Researcher: The target is the endoribonuclease YbeY from Clostridioides difficile, and the site spans a helix, several strands and nearby loops.

The target sequence is: MDLILDDRQDKLEVSEELIEKIKDIIIECLDYEGYDDNYEVSLSFVDNKEIHELNREYRGVDRVTDVLSFPLLSDDFEDVELEEESLGDIVVSLERALEQSIEYNHSFEREVCFLICHSMFHLLGYDHDTDENTKEMREKEEHILNKLNITRE

The starting minibinder, 67 residues long, is: MTKAEIKKAWYRVGGKIFHHKLKYRRTDKKLAGKASPEEKEALREYRAALVAELQPIADGYRALLNQ

In silico complex, binder last:
């Protein structure tokens, strides 16, 4: 597994420990869903201003969001791209993650880990467009985080 | 195509556009001192050509969603 990290913000420090947890989450999500680890994942850390602009441009929603996920894995089994096997791109606003960690009363690191895990299942083709799909994703997310001992605290 | 299917297609094409713009932007940083100016330019042109091919497709899906 190849993680391409692009930290484009200067408001919050990201520890080496948190980066290692992120890598563990990515690998565990791939393993849990039966994928090997021969994928590239890109992860960009941004601020609220930048993710607002991206959310407007790519989703048509003129507001801040916590994360954007851009899956590249082909579900139709058509191999039209001859580039490296990229699973997709994840963009996280660390400012929004901090705000949400305070709102939900758990650590900043726990919130970032949750957002990465959530984004990984989106890259793997899951969605929460129905109550049933939402429950399925939440069960998978909880399984991964519990297995890695990433606490709600 | 249902509206849900169009939204999914729009987001997938948009994601490819985002990816190639990200790779375009990172060419100089990733290849600093590692590739000739000609190699860097060729890679940027390749990424720009991919975006140019994908952008009208994304615009078409977005127009359908805004009806």
């Amino acid at each position: 597994m190849d993680l391409i990290l692009d930290d484009r913000q200067d408001k919050l420090e990201v520890s080496e420990e948190l980066i290692e947890k992120i890598k563990d989450i990515i690998i565990e999500c791939l393993d849990y869903e039966g994928y090997d680890d021969n994928y590239e994942v890109s992860l960009s850390f941004v601020d609220n201003k930048e993710i607002h602009e991206l959310n407007r441009e790519y989703r048509g929603v003129d507001r801040v969001t916590d994360v954007l996920s851009f899956p590249l894995l082909s579900d139709d089994f058509e191999d039209v791209e001859l580039e490296e096997e990229s699973l997709g791109d994840i963009v996280v606003s660390l400012e929004r993650a901090l705000e949400q960690s305070i709102e939900y009363n758990h650590s900043f690191e726990r919130e970032v880990c949750f957002l990465i895990c959530h984004s990984m299942f989106h890259l793997l083709g899951y969605d929460h467009d129905t109550d049933e799909n939402t429950k399925e994703m939440r069960e998978k997310e909880e399984h991964i985080l519990n297995k890695l001992n990433i606490t709600r605290e | 195509m249902t509206k849900a299917e169009i939204k999914k297609a729009w987001y997938r094409v948009g994601g490819k556009i985002f990816h190639h713009k990200l790779k375009y932007r990172r060419t100089d940083k990733k290849l600093a001192g590692k590739a000739s100016p000609e190699e860097k330019e060729a890679l940027r042109e390749y990424r720009a050509a991919l975006v140019a091919e994908l952008q009208p497709i994304a615009d078409g899906y977005r127009a359908l969603l805004n009806q």

How do they meet?

Modeller: All structures and binding effects here are computed predictions rather than measurements. The binder's first helix runs from target Tyr58 and Arg59, past Phe70 and Asp89, to the strand carrying Ile4 and Asp6. Each round makes replacements in the baseline, the best binder so far.

Researcher: Round one changes binder Tyr11 to Val and Gly15 to Leu. Tyr11 lies against target Arg59 and Phe70 and hydrogen-bonds to Ser69's backbone; Gly15 grazes target Phe70, Leu72 and Asp89.

Modeller: Predicted binding is far weaker, and no reliable complex emerges. Leucine may crowd a spot where glycine fits, though the two replacements aren't separated.

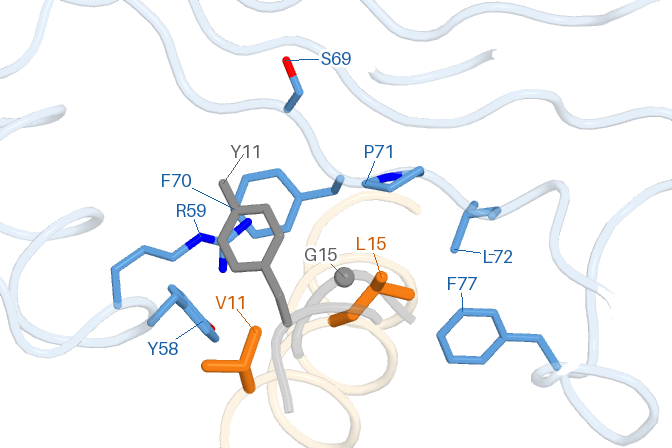
Tyr11 to Val and Gly15 to Leu, with old side chains gray, new ones orange, and target residues, including Arg59 and Phe70, blue. The close-ups each come from a single predicted structure, whose polar contacts are dashed; the description keeps to bonds found in a majority of the models.

Researcher: What about binder Ile17 to Ala, Arg26 to Tyr and Leu50 to Phe? Ile17 touches target Tyr58, Arg26 meets target Ile4 and salt-bridges Asp6, and Leu50 has no steady partner.

Modeller: Predicted affinity falls. Ala17 loses its contact, while Tyr26 keeps the packing but trades the salt bridge for a hydrogen bond to target Ser44. Phe50 reaches target Glu81, apparently too little compensation.

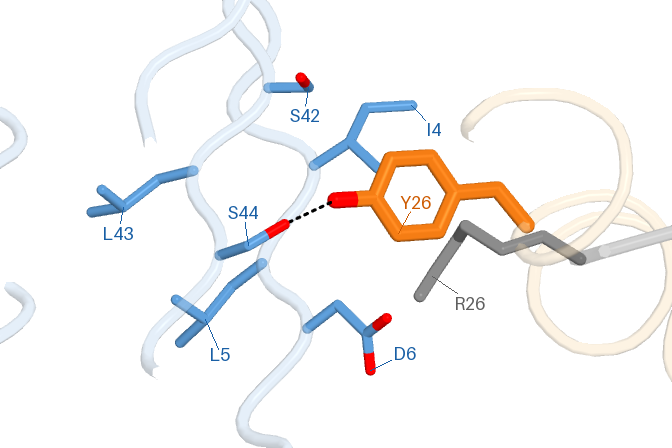
Arg26 to Tyr beside target Ile4, Asp6 and Ser44.

Researcher: Next come binder Tyr11 to Met and Leu22 to Ala. The tyrosine contacts target Arg59, Ser69 and Phe70; the leucine brushes Ser42 and Ser44.

Modeller: Predicted binding is about the same, so the baseline stays. Met11 retains only target Arg59, suggesting the tyrosine's other contacts are dispensable. The salt bridge to target Asp6 passes from binder Arg26 to Arg25.

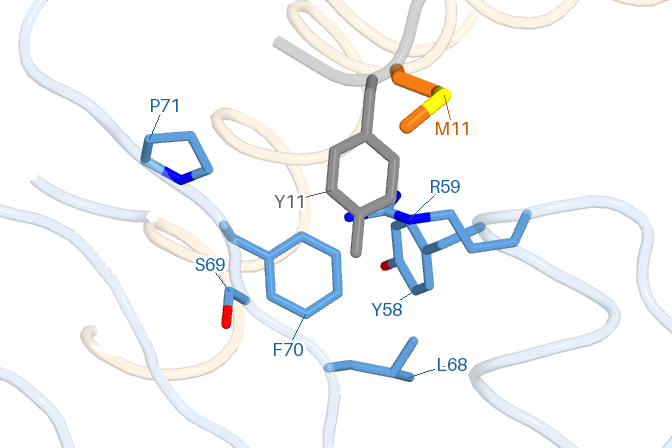
Tyr11 to Met near target Arg59, Ser69 and Phe70.

Researcher: And binder Gly14 to Met with Phe18 to Glu? Gly14 skims target Tyr58, while Phe18 nestles among target Leu54, Tyr58, Phe70, Asp89 and Val91.

Modeller: The pair is predicted to weaken binding greatly, leaving no dependable placement. A carboxylate probably suits this largely hydrophobic pocket poorly, especially beside target Asp89, and methionine may add crowding.

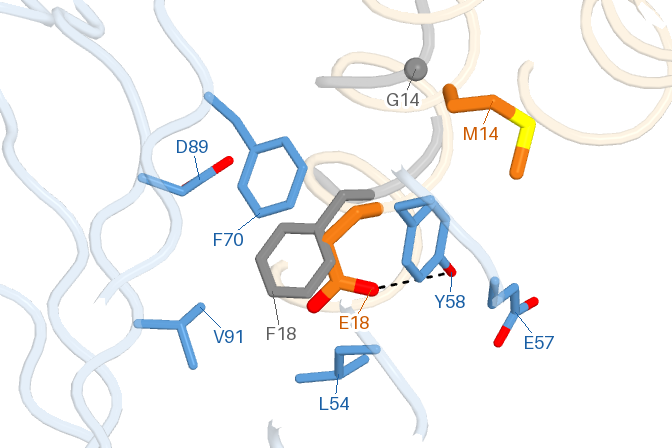
Phe18 to Glu and Gly14 to Met among target Tyr58, Phe70 and Asp89.

Researcher: Round five takes binder His19 to Arg and Arg47 to Phe. His19 touches target Leu72 and hydrogen-bonds to Asp89; Arg47, on the second helix, pairs with target Glu83.

Modeller: Predicted affinity hardly moves, and neither is kept. The binder shifts, with Arg19 salt-bridging target Glu40 and Asp89, while binder positions 23, 26 and 47 lose their bridges. Gains and losses plausibly cancel.

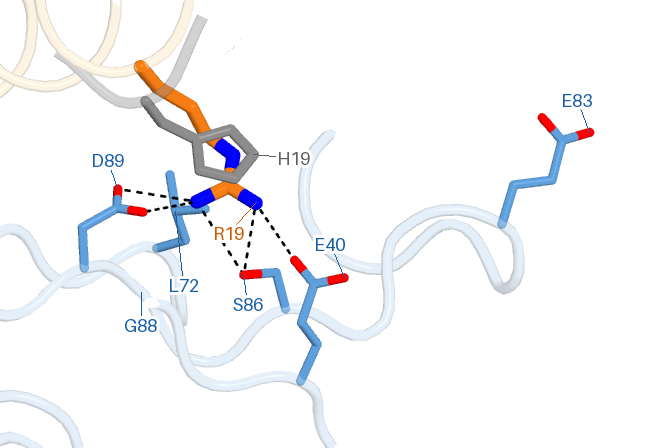
His19 to Arg with target Glu40, Leu72 and Asp89.

Researcher: How do binder Phe18 to Trp, Arg26 to Asp and Lys30 to Leu fare? Phe18 fills the pocket, Arg26 contacts target Ile4 and Asp6, and Lys30 just reaches Ile4.

Modeller: Together they are predicted to strengthen binding and become the baseline. Trp18 keeps the pocket contacts and Leu30 rests on target Ile4. Asp26 sits near the like charge of target Asp6, but binder Arg25 now bridges that residue, and binder Lys29 hydrogen-bonds to target Leu5's backbone. These gains may outweigh the repulsion; no single replacement can be credited.

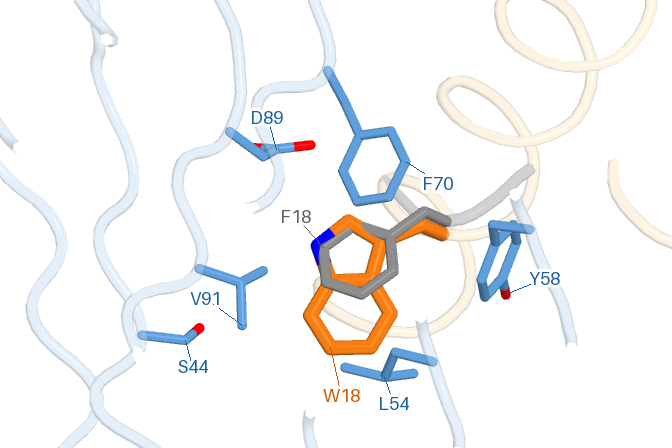
Phe18 to Trp among target Leu54, Tyr58, Phe70 and Val91.

Researcher: Then come binder Gly15 to Trp, His19 to Tyr and Lys29 to Asn. The first two face target Leu72 and Asp89; the lysine holds target Leu5's backbone.

Modeller: Predicted affinity falls steeply, with no trustworthy arrangement to inspect. As in round one, bulk at binder position 15 may keep the helix from seating.

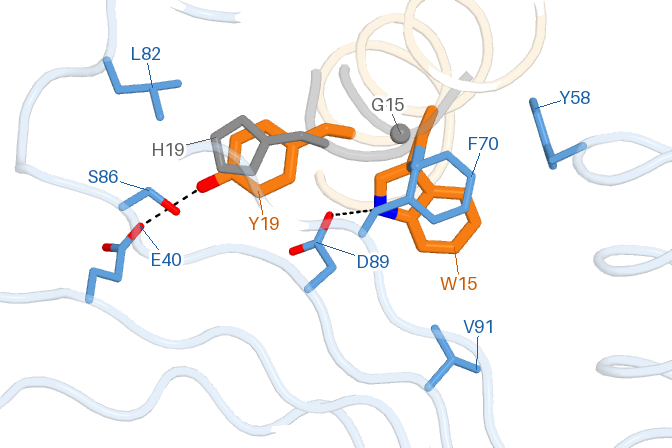
His19 to Tyr and Gly15 to Trp near target Glu40, Phe70 and Asp89.

Researcher: What of binder Lys23 to Met and Arg47 to Tyr? The originals salt-bridge target Glu40 and Glu83, respectively.

Modeller: These are predicted to diminish binding. Neither new residue finds a steady partner, which suggests that this acidic patch favors some positive charge opposite it.

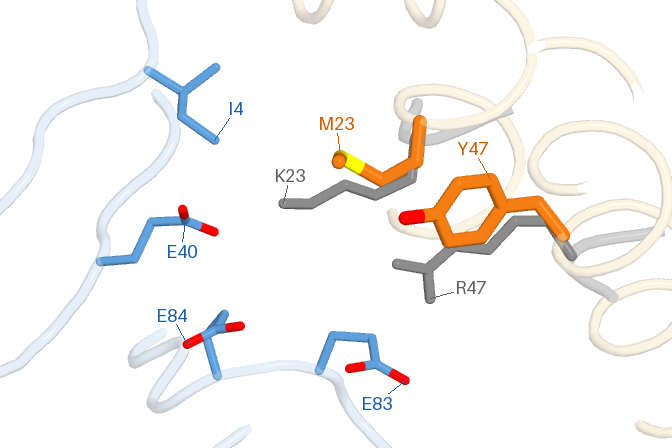
Lys23 to Met and Arg47 to Tyr with target Glu40 and Glu83.

Researcher: Round nine changes binder Lys7 to Tyr and Trp18 to Phe. Lys7 has no lasting contact, and Trp18 occupies the pocket.

Modeller: Predicted affinity rises, and both carry forward. Tyr7 hydrogen-bonds to target Arg59's backbone, while Phe18 touches the same residues as tryptophan did. The added bond may help, but this pairing cannot tell us which ring the pocket prefers.

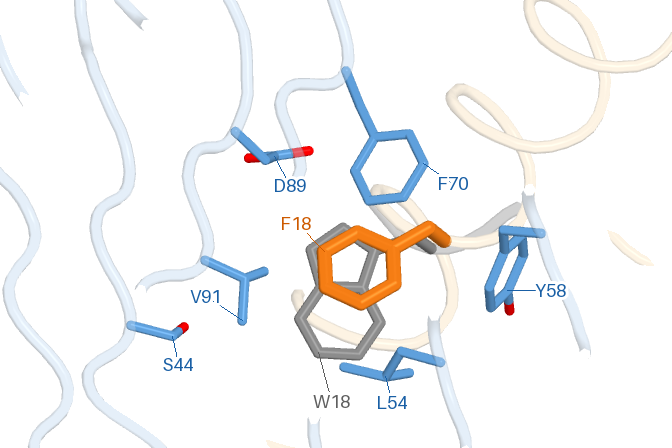
Trp18 to Phe among target Leu54, Tyr58, Phe70 and Val91.

Researcher: And binder Ala9 to Met with binder Leu54 to His? Neither consistently touches the target.

Modeller: Predicted binding is essentially unchanged, and the baseline stands. The new side chains also make no steady contact, which probably explains the indifference.

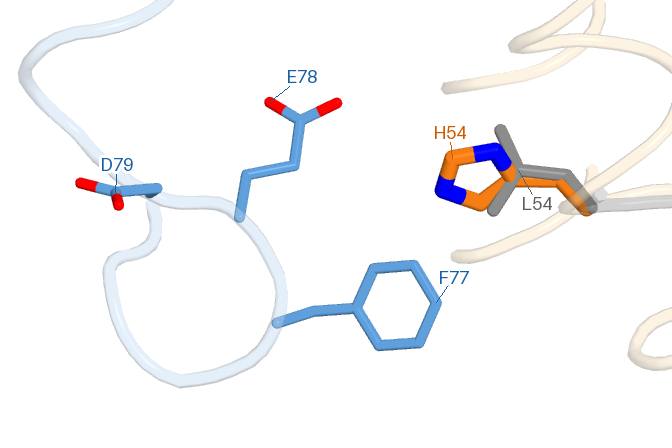
Binder Leu54 to His with target Phe77, Glu78 and Asp79.

Researcher: Next are binder Tyr11 to Met and Asp26 to Met. Tyr11 contacts target Tyr58, Arg59, Ser69 and Phe70; Asp26 lies close to target Asp6.

Modeller: The combination is predicted to boost binding and becomes the baseline. Met11 touches only target Arg59, and Met26 settles against target Asp6, although binder Lys29 loses a salt bridge there. Since Met11 was part of a neutral round earlier, relief of charge repulsion at position 26 is the likelier explanation.

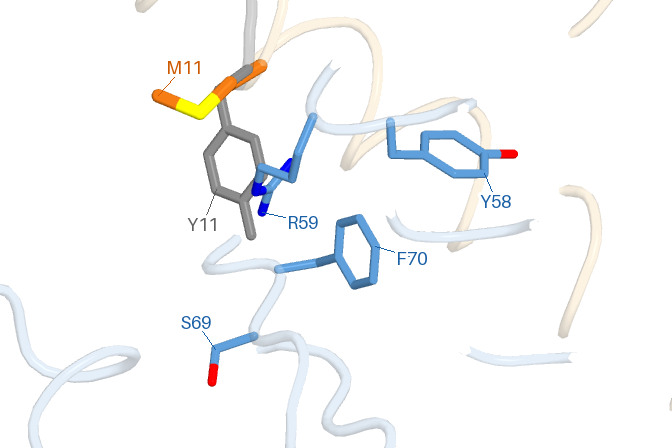
Tyr11 to Met beside target Tyr58, Arg59 and Phe70.

Researcher: What happens with binder Gly14 to Trp and Phe18 to Arg? The glycine lightly touches target Tyr58, beside the phenylalanine's pocket.

Modeller: Predicted binding is much weaker. Trp14 takes over part of the pocket and Arg18 salt-bridges target Asp89, but the binder shifts, pulling its Trp10 and Met11 off target Arg59. The new contacts seem a poor exchange for the original fit.

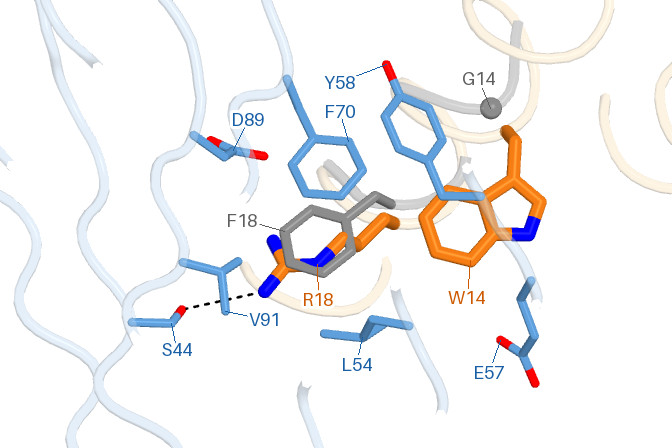
Phe18 to Arg and Gly14 to Trp among target Tyr58, Phe70 and Asp89.

Researcher: Round thirteen has binder Trp10 to Val and Met26 to Lys. Trp10 covers target Glu57 through Gly60, and Met26 touches target Asp6.

Modeller: Predicted affinity falls sharply. Val10 scarcely reaches the target, and binder Tyr7 loses its hydrogen bond. Lys26 bonds to target Leu5's backbone, while binder Lys29 lets go of it. Valine is probably too small to replace the broad ring, though lysine may share the blame.

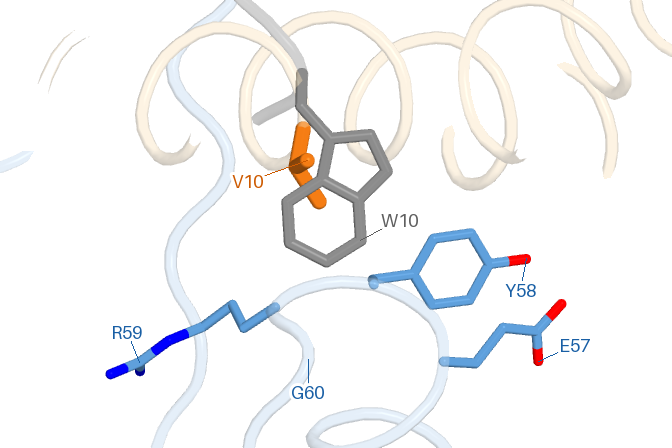
Trp10 to Val against target Glu57, Tyr58, Arg59 and Gly60.

Researcher: How about binder Lys21 to Phe, Leu22 to Arg and Lys29 to Glu? Their target partners are Glu57, Ser42 and Leu5's backbone, respectively.

Modeller: The trio is predicted to diminish binding greatly. Arg22 gains hydrogen bonds along the strands and a salt bridge to target Asp89, but Phe21 and Glu29 lack steady partners. Losing both lysine contacts, and perhaps stripping water from arginine, may cost more than those bonds repay.

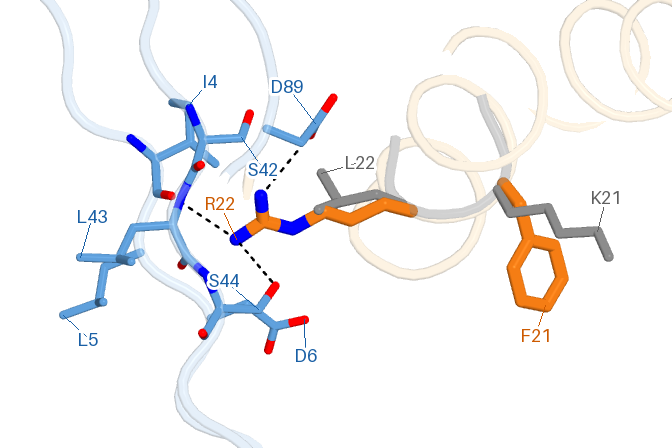
Leu22 to Arg and Lys21 to Phe with target Ser42, Ser44 and Asp89.

Researcher: Then there are binder Trp10 to Asn, Phe18 to Met and Arg25 to Asp. The rings flank target Tyr58, while Arg25 salt-bridges target Asp6 and leans on Arg8.

Modeller: Predicted binding is far weaker, and the binder has no convincing placement. Removing both rings likely strips away important packing, while aspartate could repel target Asp6.

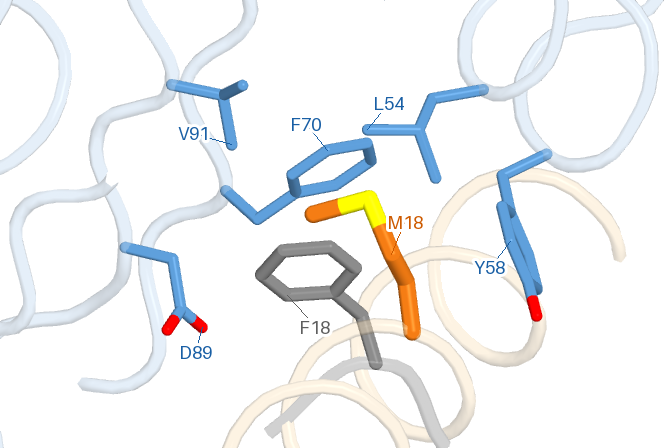
Phe18 to Met among target Leu54, Tyr58 and Phe70.

Researcher: And binder Gly15 to Gln, Phe18 to Leu and Lys21 to Glu? Gly15 grazes target Phe70, Phe18 fills the pocket, and Lys21 pairs with target Glu57.

Modeller: There is a large fall in predicted affinity. Gln15 hydrogen-bonds to target Arg59 and Pro71's backbone, but Leu18 misses target Leu54 and Val91. Glu21 exchanges the salt bridge for a hydrogen bond to target Tyr58. Added polar contacts apparently cannot offset an underfilled pocket and a lost charge pair.

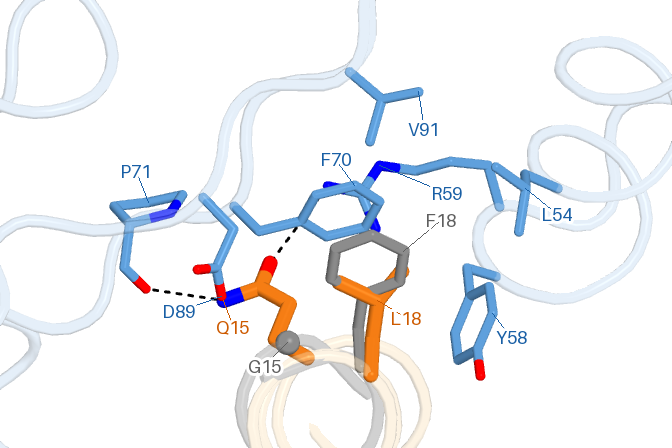
Phe18 to Leu and Gly15 to Gln near target Leu54, Arg59, Phe70 and Val91.

Researcher: Round seventeen changes binder Tyr7 to Glu and Met26 to Tyr. They contact target Arg59's backbone and Asp6, respectively.

Modeller: This is predicted to weaken binding. Tyr26 hydrogen-bonds to target Asp6, but Glu7 loses the backbone bond and binder Trp10 slips off target Gly60. Loosening there may be responsible, although Tyr26 also featured in round two's setback.

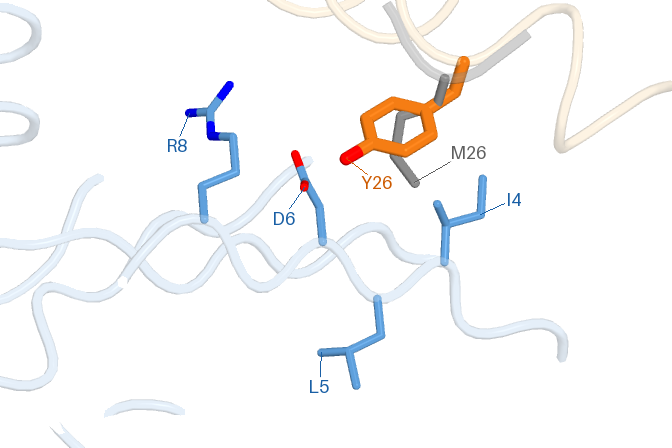
Met26 to Tyr beside target Ile4, Asp6 and Arg8.

Researcher: What about binder Ile17 to Trp and Lys23 to Phe? Ile17 now only brushes target Tyr58, while Lys23 bridges target Glu40 and Glu83.

Modeller: Predicted affinity falls a long way, and no credible complex forms. Phenylalanine cannot make those salt bridges, and tryptophan may be too bulky, but their shares are unresolved.

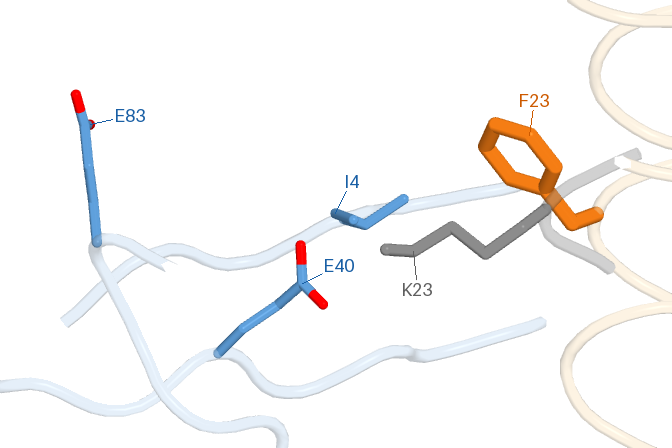
Lys23 to Phe with target Ile4, Glu40 and Glu83.

Researcher: Which design comes out best overall?

Modeller: The baseline from round eleven, whose predicted binding is far stronger than the start's, with a confidently modelled interface. It carries Lys7 to Tyr, Tyr11 to Met, Arg26 to Met and Lys30 to Leu.

Its sequence is: MTKAEIYKAWMRVGGKIFHHKLKYRMTDKLLAGKASPEEKEALREYRAALVAELQPIADGYRALLNQ

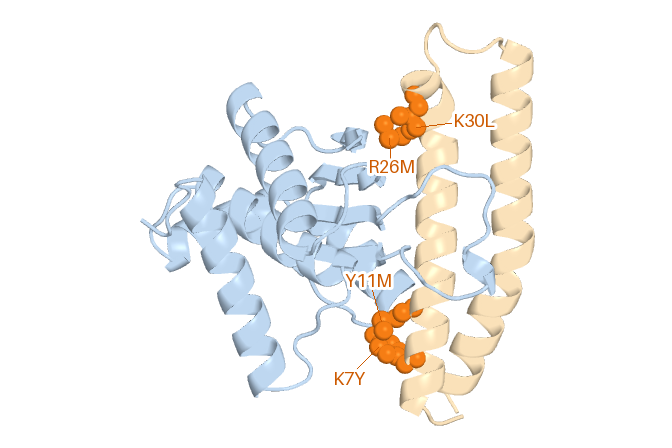
The whole final complex, with the target pale blue, the binder pale orange, and side chains that differ from the start as orange spheres.

Researcher: So what does this target want from a binder?

Modeller: The predictions favor a helix with two aromatic anchors: Trp10 across target Glu57 through Gly60, and phenylalanine or tryptophan at binder position 18, in the pocket lined by target Leu54, Tyr58, Phe70 and Val91. Between them, they favor glycine at binder positions 14 and 15, probably because it allows a close approach.

Around that core, they favor positive binder residues facing the target's acids: Lys21 to Glu57, Lys23 to Glu40 and Glu83, and Arg25 to Asp6. At the edges, the best design has Tyr7 and Met11 at target Arg59, uncharged Met26 against target Asp6, Lys29 at target Leu5's backbone, and hydrophobic Leu30 on target Ile4.

Because replacements come in groups, each preference is an inference. Still, the predictions argue against shrinking binder Trp10, enlarging those glycines, putting a nonaromatic residue at position 18, or trading the salt-bridging lysines for hydrophobic or acidic residues, even when new hydrogen bonds appear in return.